Biochemist: The target is a chitinase from a flowering plant: MDTYCTPSTDWPCATGKQYYGRGPIQLTHNYNYGPAGRAINSDLLNNPDLVATDPTISFKTALWFWMTPQANKPSSHDVIIGKWTPSAADTSAGRVPGYGVITNIINGGLECGIGEDSRVADRIGFYKRYCDLFGVSYGDNLDCYNQRPFA

The starting minibinder is: ERIVIHEIVVEIDEDEGTFTLTLRYSDDDDDDDVKTVTVTFPDDDDDDSFFDFFALLSQIVPDDDFDEFFVNV

In silico complex, binder last:
Amino acid sequence: MDTYCTPSTDWPCATGKQYYGRGPIQLTHNYNYGPAGRAINSDLLNNPDLVATDPTISFKTALWFWMTPQANKPSSHDVIIGKWTPSAADTSAGRVPGYGVITNIINGGLECGIGEDSRVADRIGFYKRYCDLFGVSYGDNLDCYNQRPFA
Amino acid sequence: ERIVIHEIVVEIDEDEGTFTLTLRYSDDDDDDDVKTVTVTFPDDDDDDSFFDFFALLSQIVPDDDFDEFFVNV
């Protein structure tokens, strides 16, 4: 059974704990549980089950993921509100502002840069449903069919 | 167009593996007309609908209020 534990001086795994996907965004690995826990003031390295069992913690970890840039990825929040400026590398990769690059942030390695994909289309469909509910424009660049995944 | 969030309630069904979020909100200029929306994640056919809801919220909740979700939920 995979523990999803990567040896780390900053985010050491707790004895007997596993960091498999939990919560609405399937938070995975000690190196995500640690920083998420620090951000929301909950000891998730020692208590990872809270991400699946505590409603407030579940919500806050999903929000943390949405609001947090990681490596060369912008936060999804900054993308959708128009505060992200693509780098030269992003532009070369076809990554442009819009809902499509959020799919790339979330799961681009599996879903982006492979042409039309039904999972991407389904994701766009649900986004449009929420936009219609609140009378919000969908914006441009909704798919990632021709975007190269983030490294 | 902006909204004011009055209450967020989150519920977990561990047996079904679902999260249900209920928002009580009003339009920015009409606090007397409180509306309610309830959404469940994952949706019946899509595990990723949670991000779609957050993409919506980012656009309609003011940034200062959005940041307070870390504190007040």
């Amino acid at each position: 059974m995979d523990t999803y534990c990567t040896p780390s001086t900053d985010w050491p795994c707790a004895t007997g704990k596993q960091y498999y996907g939990r919560g609405p965004i399937q938070l995975t690995h000690n190196y995500n549980y640690g920083p998420a826990g620090r951000a929301i003031n909950s000891d998730l390295l020692n208590n990872p089950d809270l991400v699946a069992t505590d409603p407030t913690i579940s919500f806050k970890t999903a929000l943390w993921f949405w609001m947090t840039p990681q490596a060369n990825k912008p936060s999804s929040h900054d993308v959708i509100i128009g505060k992200w400026t693509p780098s030269a590398a992003d532009t070369s990769a076809g990554r442009v502002p819009g809902y499509g690059v959020i799919t790339n942030i979330i799961n681009g390695g599996l879903e982006c840069g492979i042409g039309e994909d039904s999972r991407v289309a389904d994701r766009i469909g649900f986004y449009k449903r929420y936009c219609d509910l609140f009378g919000v424009s969908y914006g441009d660049n909704l798919d990632c069919y021709n975007q190269r995944p983030f490294a | 167009e902006r909204i004011v969030i009055h209450e967020i309630v989150v519920e977990i069904d561990e047996d079904e593996g679902t999260f249900t979020l209920t928002l009580r909100y009003s339009d920015d200029d009409d606090d007397d007309d409180v509306k309610t929306v309830t959404v469940t994640f994952p949706d019946d056919d899509d595990d990723d609908s949670f991000f779609d809801f957050f993409a919506l919220l980012s656009q309609i909740v003011p940034d200062d209020d959005f940041d307070e979700f870390f504190v007040n939920v």

Structural biologist: All structures here are computed, so every effect on binding is a prediction rather than a measurement.

Biochemist: Binder Tyr25 touches target Phe134, and binder Phe54 lies against target Phe59, Leu63 and Trp66. Does p.Tyr25Glu with p.Phe54Tyr compromise binding relative to the starting design?

Structural biologist: Yes, severely, by prediction, and the start remains the incumbent. No reliable bound arrangement emerges. Both mutations bring polar groups to hydrophobic surfaces, so either could be responsible.

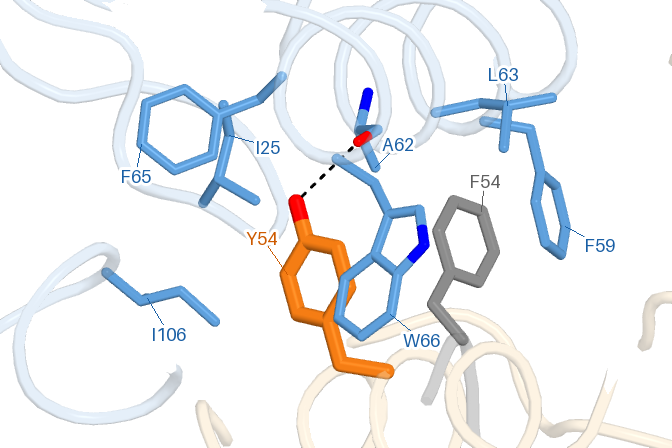
Binder p.Phe54Tyr near target Phe59, Leu63 and Trp66, with the old side chain gray, the new one orange and target residues blue. The close-ups each come from a single predicted structure, whose polar contacts are dashed; the text counts only contacts that most of the models share.

Biochemist: Binder Phe66 meets target Leu63, Trp66, Met67 and His77. Would p.Phe66Tyr with p.Tyr25Phe, beside target Phe134, bind weaker than the incumbent, or stronger?

Structural biologist: Weaker, the predictions say. Phe25 preserves its contact, but Tyr66 loses target Trp66 and His77, suggesting that its hydroxyl fits poorly.

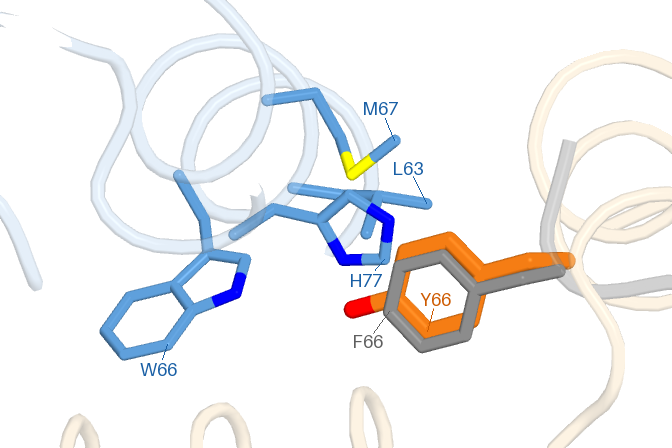
Binder p.Phe66Tyr with target Leu63, Trp66, Met67 and His77.

Biochemist: Binder loop residue Asp43 has no stable partner, while Asp52, in the first helix, hydrogen-bonds to target Tyr99 and the Tyr127 backbone, beside Phe126 and Tyr130. Does a variant with p.Asp43Met and p.Asp52Glu retain less affinity?

Structural biologist: No, it is predicted to hold more and becomes the incumbent. Met43 reaches target Gly23 and Pro24. The longer Glu52 gives up the backbone bond but keeps target Tyr99 and reaches the positively charged Arg123. Either could help.

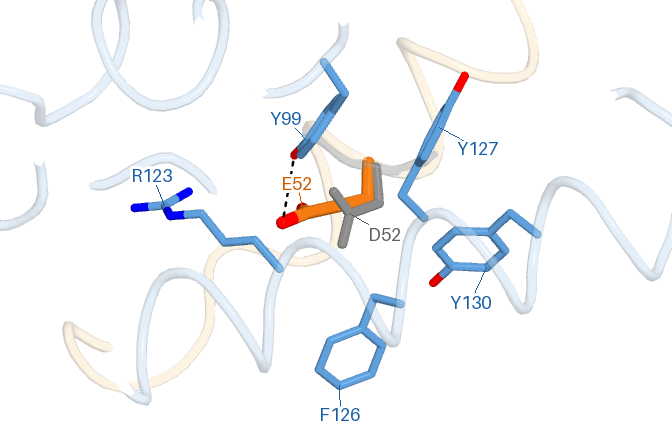
Binder p.Asp52Glu with target Tyr99, Arg123, Phe126, Tyr127 and Tyr130.

Biochemist: In that helix, Phe50 covers target Pro24, Ile25, Phe59 and Ala62, and Leu56 meets target Tyr130, Phe134 and Val136. Do p.Phe50Ile and p.Leu56Met compromise binding?

Structural biologist: No, they are a predicted improvement, and both carry forward. Ile50 keeps only target Phe59, while flexible Met56 adds target Cys131. A snugger fit is possible, but the contributions can't be separated.

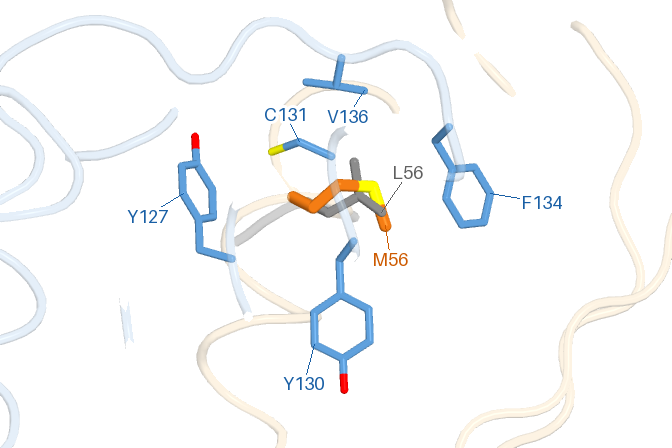
Binder p.Leu56Met with target Tyr130, Cys131, Phe134 and Val136.

Biochemist: On the binder's strands, Ile8 rests against target Phe59 and Phe41 against target Tyr130. Would p.Ile8Phe with p.Phe41Leu bind weaker or stronger?

Structural biologist: Much weaker in the models. Phe8 finds no new partner, Leu41 only grazes target Tyr130, and binder Met43 loses its hold. The swaps may unsettle the sheet and adjoining loop.

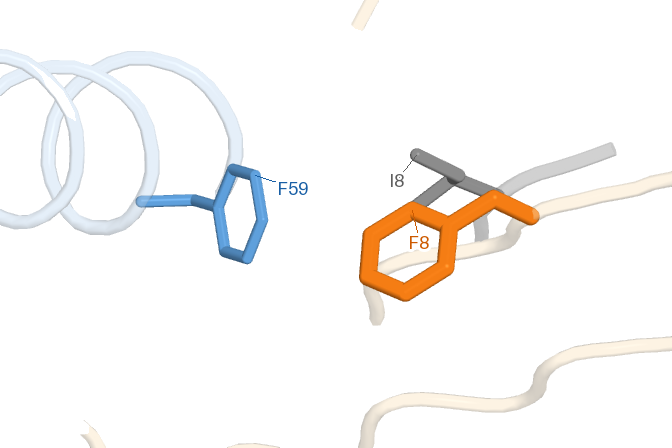
Binder p.Ile8Phe with target Phe59.

Biochemist: Binder Glu14 skims target Thr53, and Ile50 touches target Phe59. Does the variant with p.Glu14Asn and p.Ile50Leu retain less affinity?

Structural biologist: No, predicted affinity is about the same, so the incumbent stays. Asn14 has no lasting contact, and Leu50 moves to target Pro24 and Ile25, apparently trading one nonpolar patch for another.

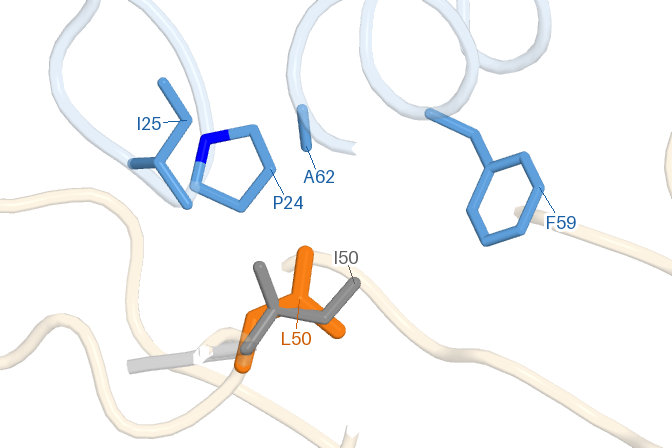
Binder p.Ile50Leu with target Pro24, Ile25, Phe59 and Ala62.

Biochemist: Binder loop residue Asp47 touches target Arg119, close to the acidic Glu111 and Asp122, and binder Ile60 meets target Phe134 and Val136. Do p.Asp47Tyr and p.Ile60Phe compromise binding?

Structural biologist: Yes, the predicted loss is large. Tyr47 removes the repulsion and hydrogen-bonds to target Asp122, and Phe60 keeps the same partners. Some contacts slip elsewhere, but nothing clearly explains the drop.

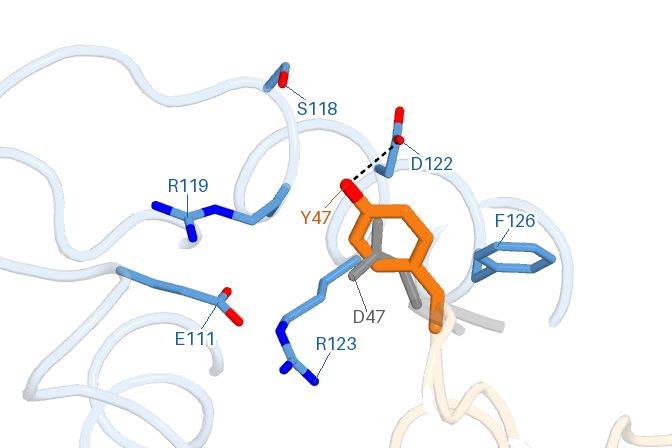
Binder p.Asp47Tyr with target Glu111, Arg119 and Asp122.

Biochemist: Binder Asp48 touches target Phe126 and hydrogen-bonds to Tyr130, while binder Phe51 sits among target Ile25, Phe65, Trp66 and Ile106. Would p.Asp48Phe with p.Phe51Leu bind weaker or stronger?

Structural biologist: Probably neither; they are modelled as roughly equal, and neither mutation is kept. Leu51 reaches the same pocket, while Phe48 turns toward target Ile25, Gln26 and Ile106, perhaps offsetting the lost hydrogen bond.

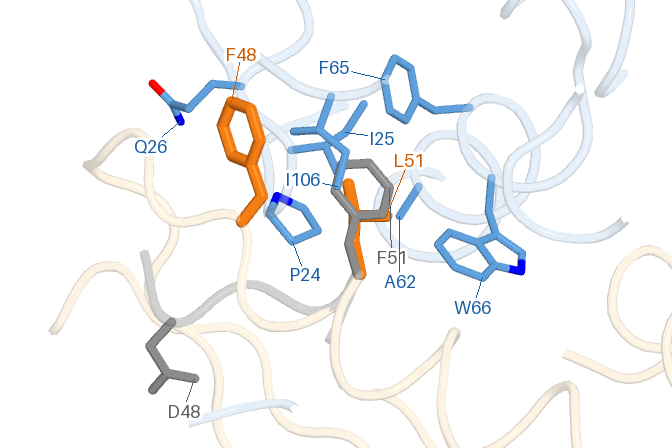
Binder p.Phe51Leu and p.Asp48Phe with target Ile25, Gln26, Phe65, Trp66 and Ile106.

Biochemist: Binder Ala55 faces target Trp66, Tyr99 and Tyr127. Does p.Ala55Leu, combined with p.Phe51Leu in the neighboring pocket, retain less affinity?

Structural biologist: Yes, far less is predicted. Leu51 keeps its partners, and Leu55 adds target Ile80 and Ile102. Since Leu51 was tolerated before, I suspect crowding at 55: extra contacts need not mean a better fit.

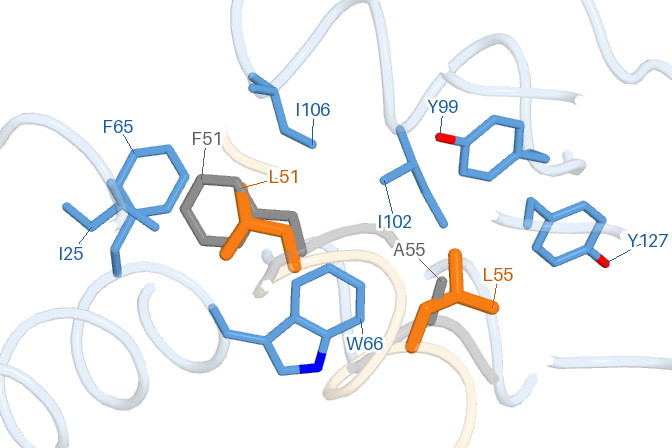
Binder p.Phe51Leu and p.Ala55Leu with target Ile25, Trp66, Tyr99, Ile102 and Tyr127.

Biochemist: Binder Glu11 brushes target Pro55, and Ile50 lies against target Phe59. Do p.Glu11Lys and p.Ile50Lys compromise binding?

Structural biologist: Yes, heavily, in the predictions. Lys11 stays marginal, while Lys50 leaves target Phe59 and hydrogen-bonds to the Pro24 backbone. That may poorly repay putting a charge where phenylalanine, isoleucine and leucine all fit.

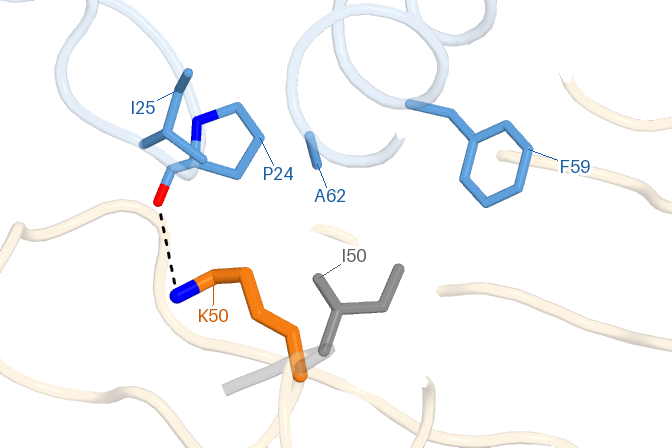
Binder p.Ile50Lys with target Pro24, Ile25, Phe59 and Ala62.

Biochemist: Binder Glu52 forms a salt bridge with target Arg123 and a hydrogen bond with Tyr99. Binder Phe69 just reaches target Phe59 and Leu63. Would p.Glu52Arg with p.Phe69Gln bind weaker or stronger?

Structural biologist: Weaker, by prediction. Arg52 loses both polar links and sets its positive charge beside target Arg123, the likeliest cause, although Gln69 also loses touch with the target.

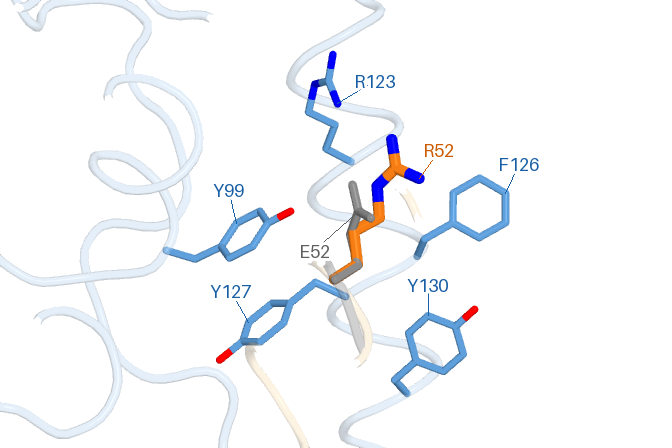
Binder p.Glu52Arg with target Tyr99, Arg123, Phe126, Tyr127 and Tyr130.

Biochemist: Binder Ser58 hydrogen-bonds to target Trp66 and His77. Phe70, in the second helix, touches target Ile40, Leu63 and Trp64, and its backbone bonds to Lys60. Does p.Ser58Ala with p.Phe70Leu retain less affinity?

Structural biologist: No, it is expected to retain about the same, and the incumbent stands. Ala58 cannot make the serine's bonds, and Leu70 keeps only target Leu63 and Trp64. Either those losses matter little or something offsets them.

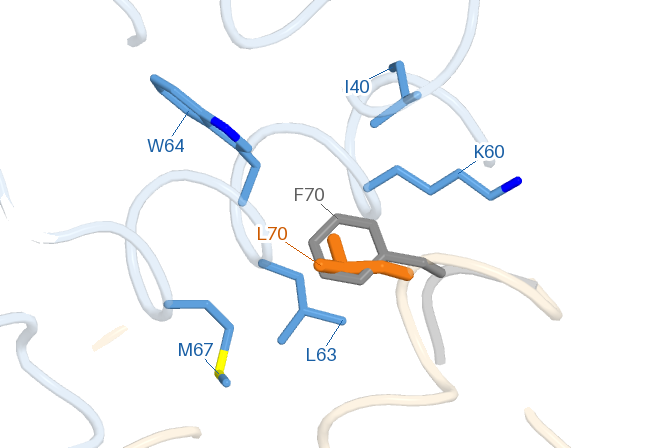
Binder p.Phe70Leu with target Ile40, Lys60, Leu63 and Trp64.

Biochemist: Binder Phe53 contacts target Tyr130 and Phe134, and the terminal Val73 contacts target Thr56 and Phe59. Do p.Phe53Arg and p.Val73Thr compromise binding?

Structural biologist: Yes, the models show a large loss, and the binder shifts position. Arg53 keeps only target Tyr130, and Thr73 merely skims target Lys60. Both nonpolar side chains may have helped seat the binder.

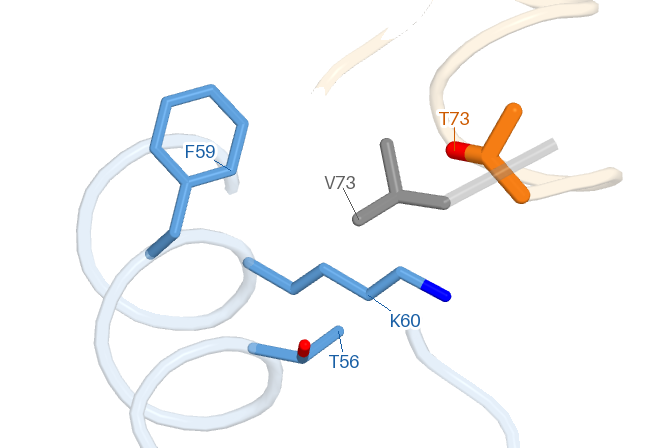
Binder p.Val73Thr with target Thr56, Phe59 and Lys60.

Biochemist: Take binder Phe51, in the pocket by target Phe65, and Phe70, against target Ile40, Leu63 and Trp64. Would p.Phe51Leu with p.Phe70Leu bind weaker or stronger?

Structural biologist: Stronger, the predictions say, making this the incumbent. Leu51 keeps its partners, Leu70 exchanges target Ile40 for Met67, and binder Asp48 pairs with target Arg123. Smaller side chains may let the helices settle closer, with the earlier companion mutations perhaps masking the benefit.

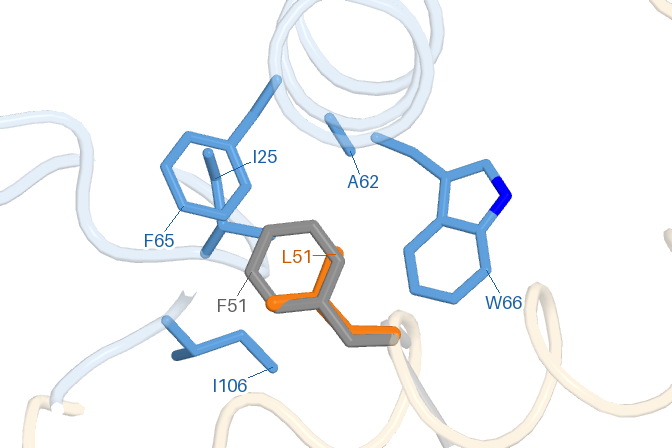
Binder p.Phe51Leu with target Ile25, Phe65, Trp66 and Ile106.

Biochemist: Binder Met43 rests on target Gly23 and Pro24, and Leu51 occupies the pocket by target Phe65. Does p.Met43Arg with the reversion p.Leu51Phe retain less affinity?

Structural biologist: Yes, less is predicted. Arg43 makes only glancing contact. Phe51 has the same partners as leucine, but binder Asp48 loses its salt bridge. Either mutation could be to blame.

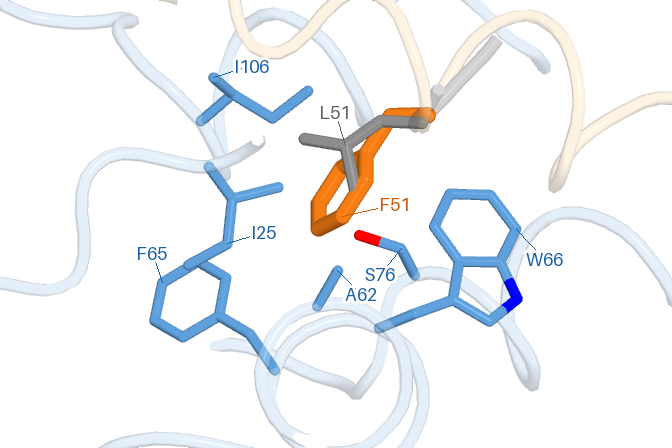
Binder p.Leu51Phe with target Ile25, Phe65, Trp66 and Ile106.

Biochemist: Binder Val10, in the first strand, touches target Pro55 and Phe59, and Met56 spans target Tyr130, Cys131, Phe134 and Val136. Do p.Val10Pro and p.Met56Ala compromise binding?

Structural biologist: No, the variant roughly matches the incumbent in the predictions and doesn't replace it. Pro10 keeps both partners. Ala56 loses target Phe134 and Val136, but binder Leu57 reaches Phe134, possibly compensating.

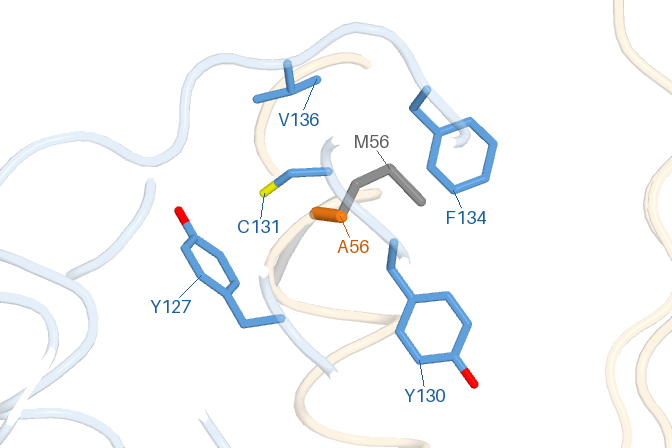
Binder p.Met56Ala with target Tyr130, Cys131, Phe134 and Val136.

Biochemist: Which design comes out best overall?

Structural biologist: The one carrying p.Asp43Met, p.Phe50Ile, p.Phe51Leu, p.Asp52Glu, p.Leu56Met and p.Phe70Leu. It has a confidently modelled interface and is predicted to bind far better than the start. Its sequence is: ERIVIHEIVVEIDEDEGTFTLTLRYSDDDDDDDVKTVTVTFPMDDDDDSILEFFAMLSQIVPDDDFDEFLVNV

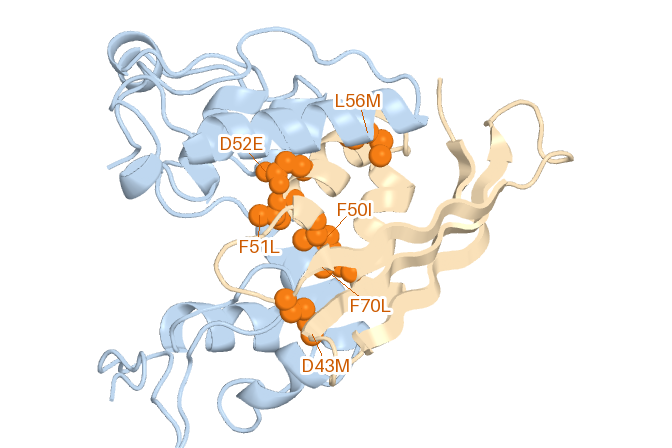
The final complex, with the target pale blue, the binder pale orange and side chains that differ from the start as orange spheres.

Biochemist: What does this target want from a binder?

Structural biologist: The predictions favor a largely hydrophobic face, centered on the first helix. That means leucine at binder position 51 for the pocket by target Phe65, phenylalanines at 54 and 66 against target Leu63 and Trp66, and another at 53 against target Tyr130. They also favor isoleucine or leucine at 50, small alanine at 55, leucine at 70 and methionine at 43, with glutamate at 52 to engage target Tyr99 and Arg123. Position 56 seems more forgiving.

They disfavor positive charges at binder positions 43, 50, 52 and 53, hydroxyls on the rings at 54 and 66, and extra bulk at 8, 55 and 60. Because mutations came in pairs, each single-position preference remains an inference.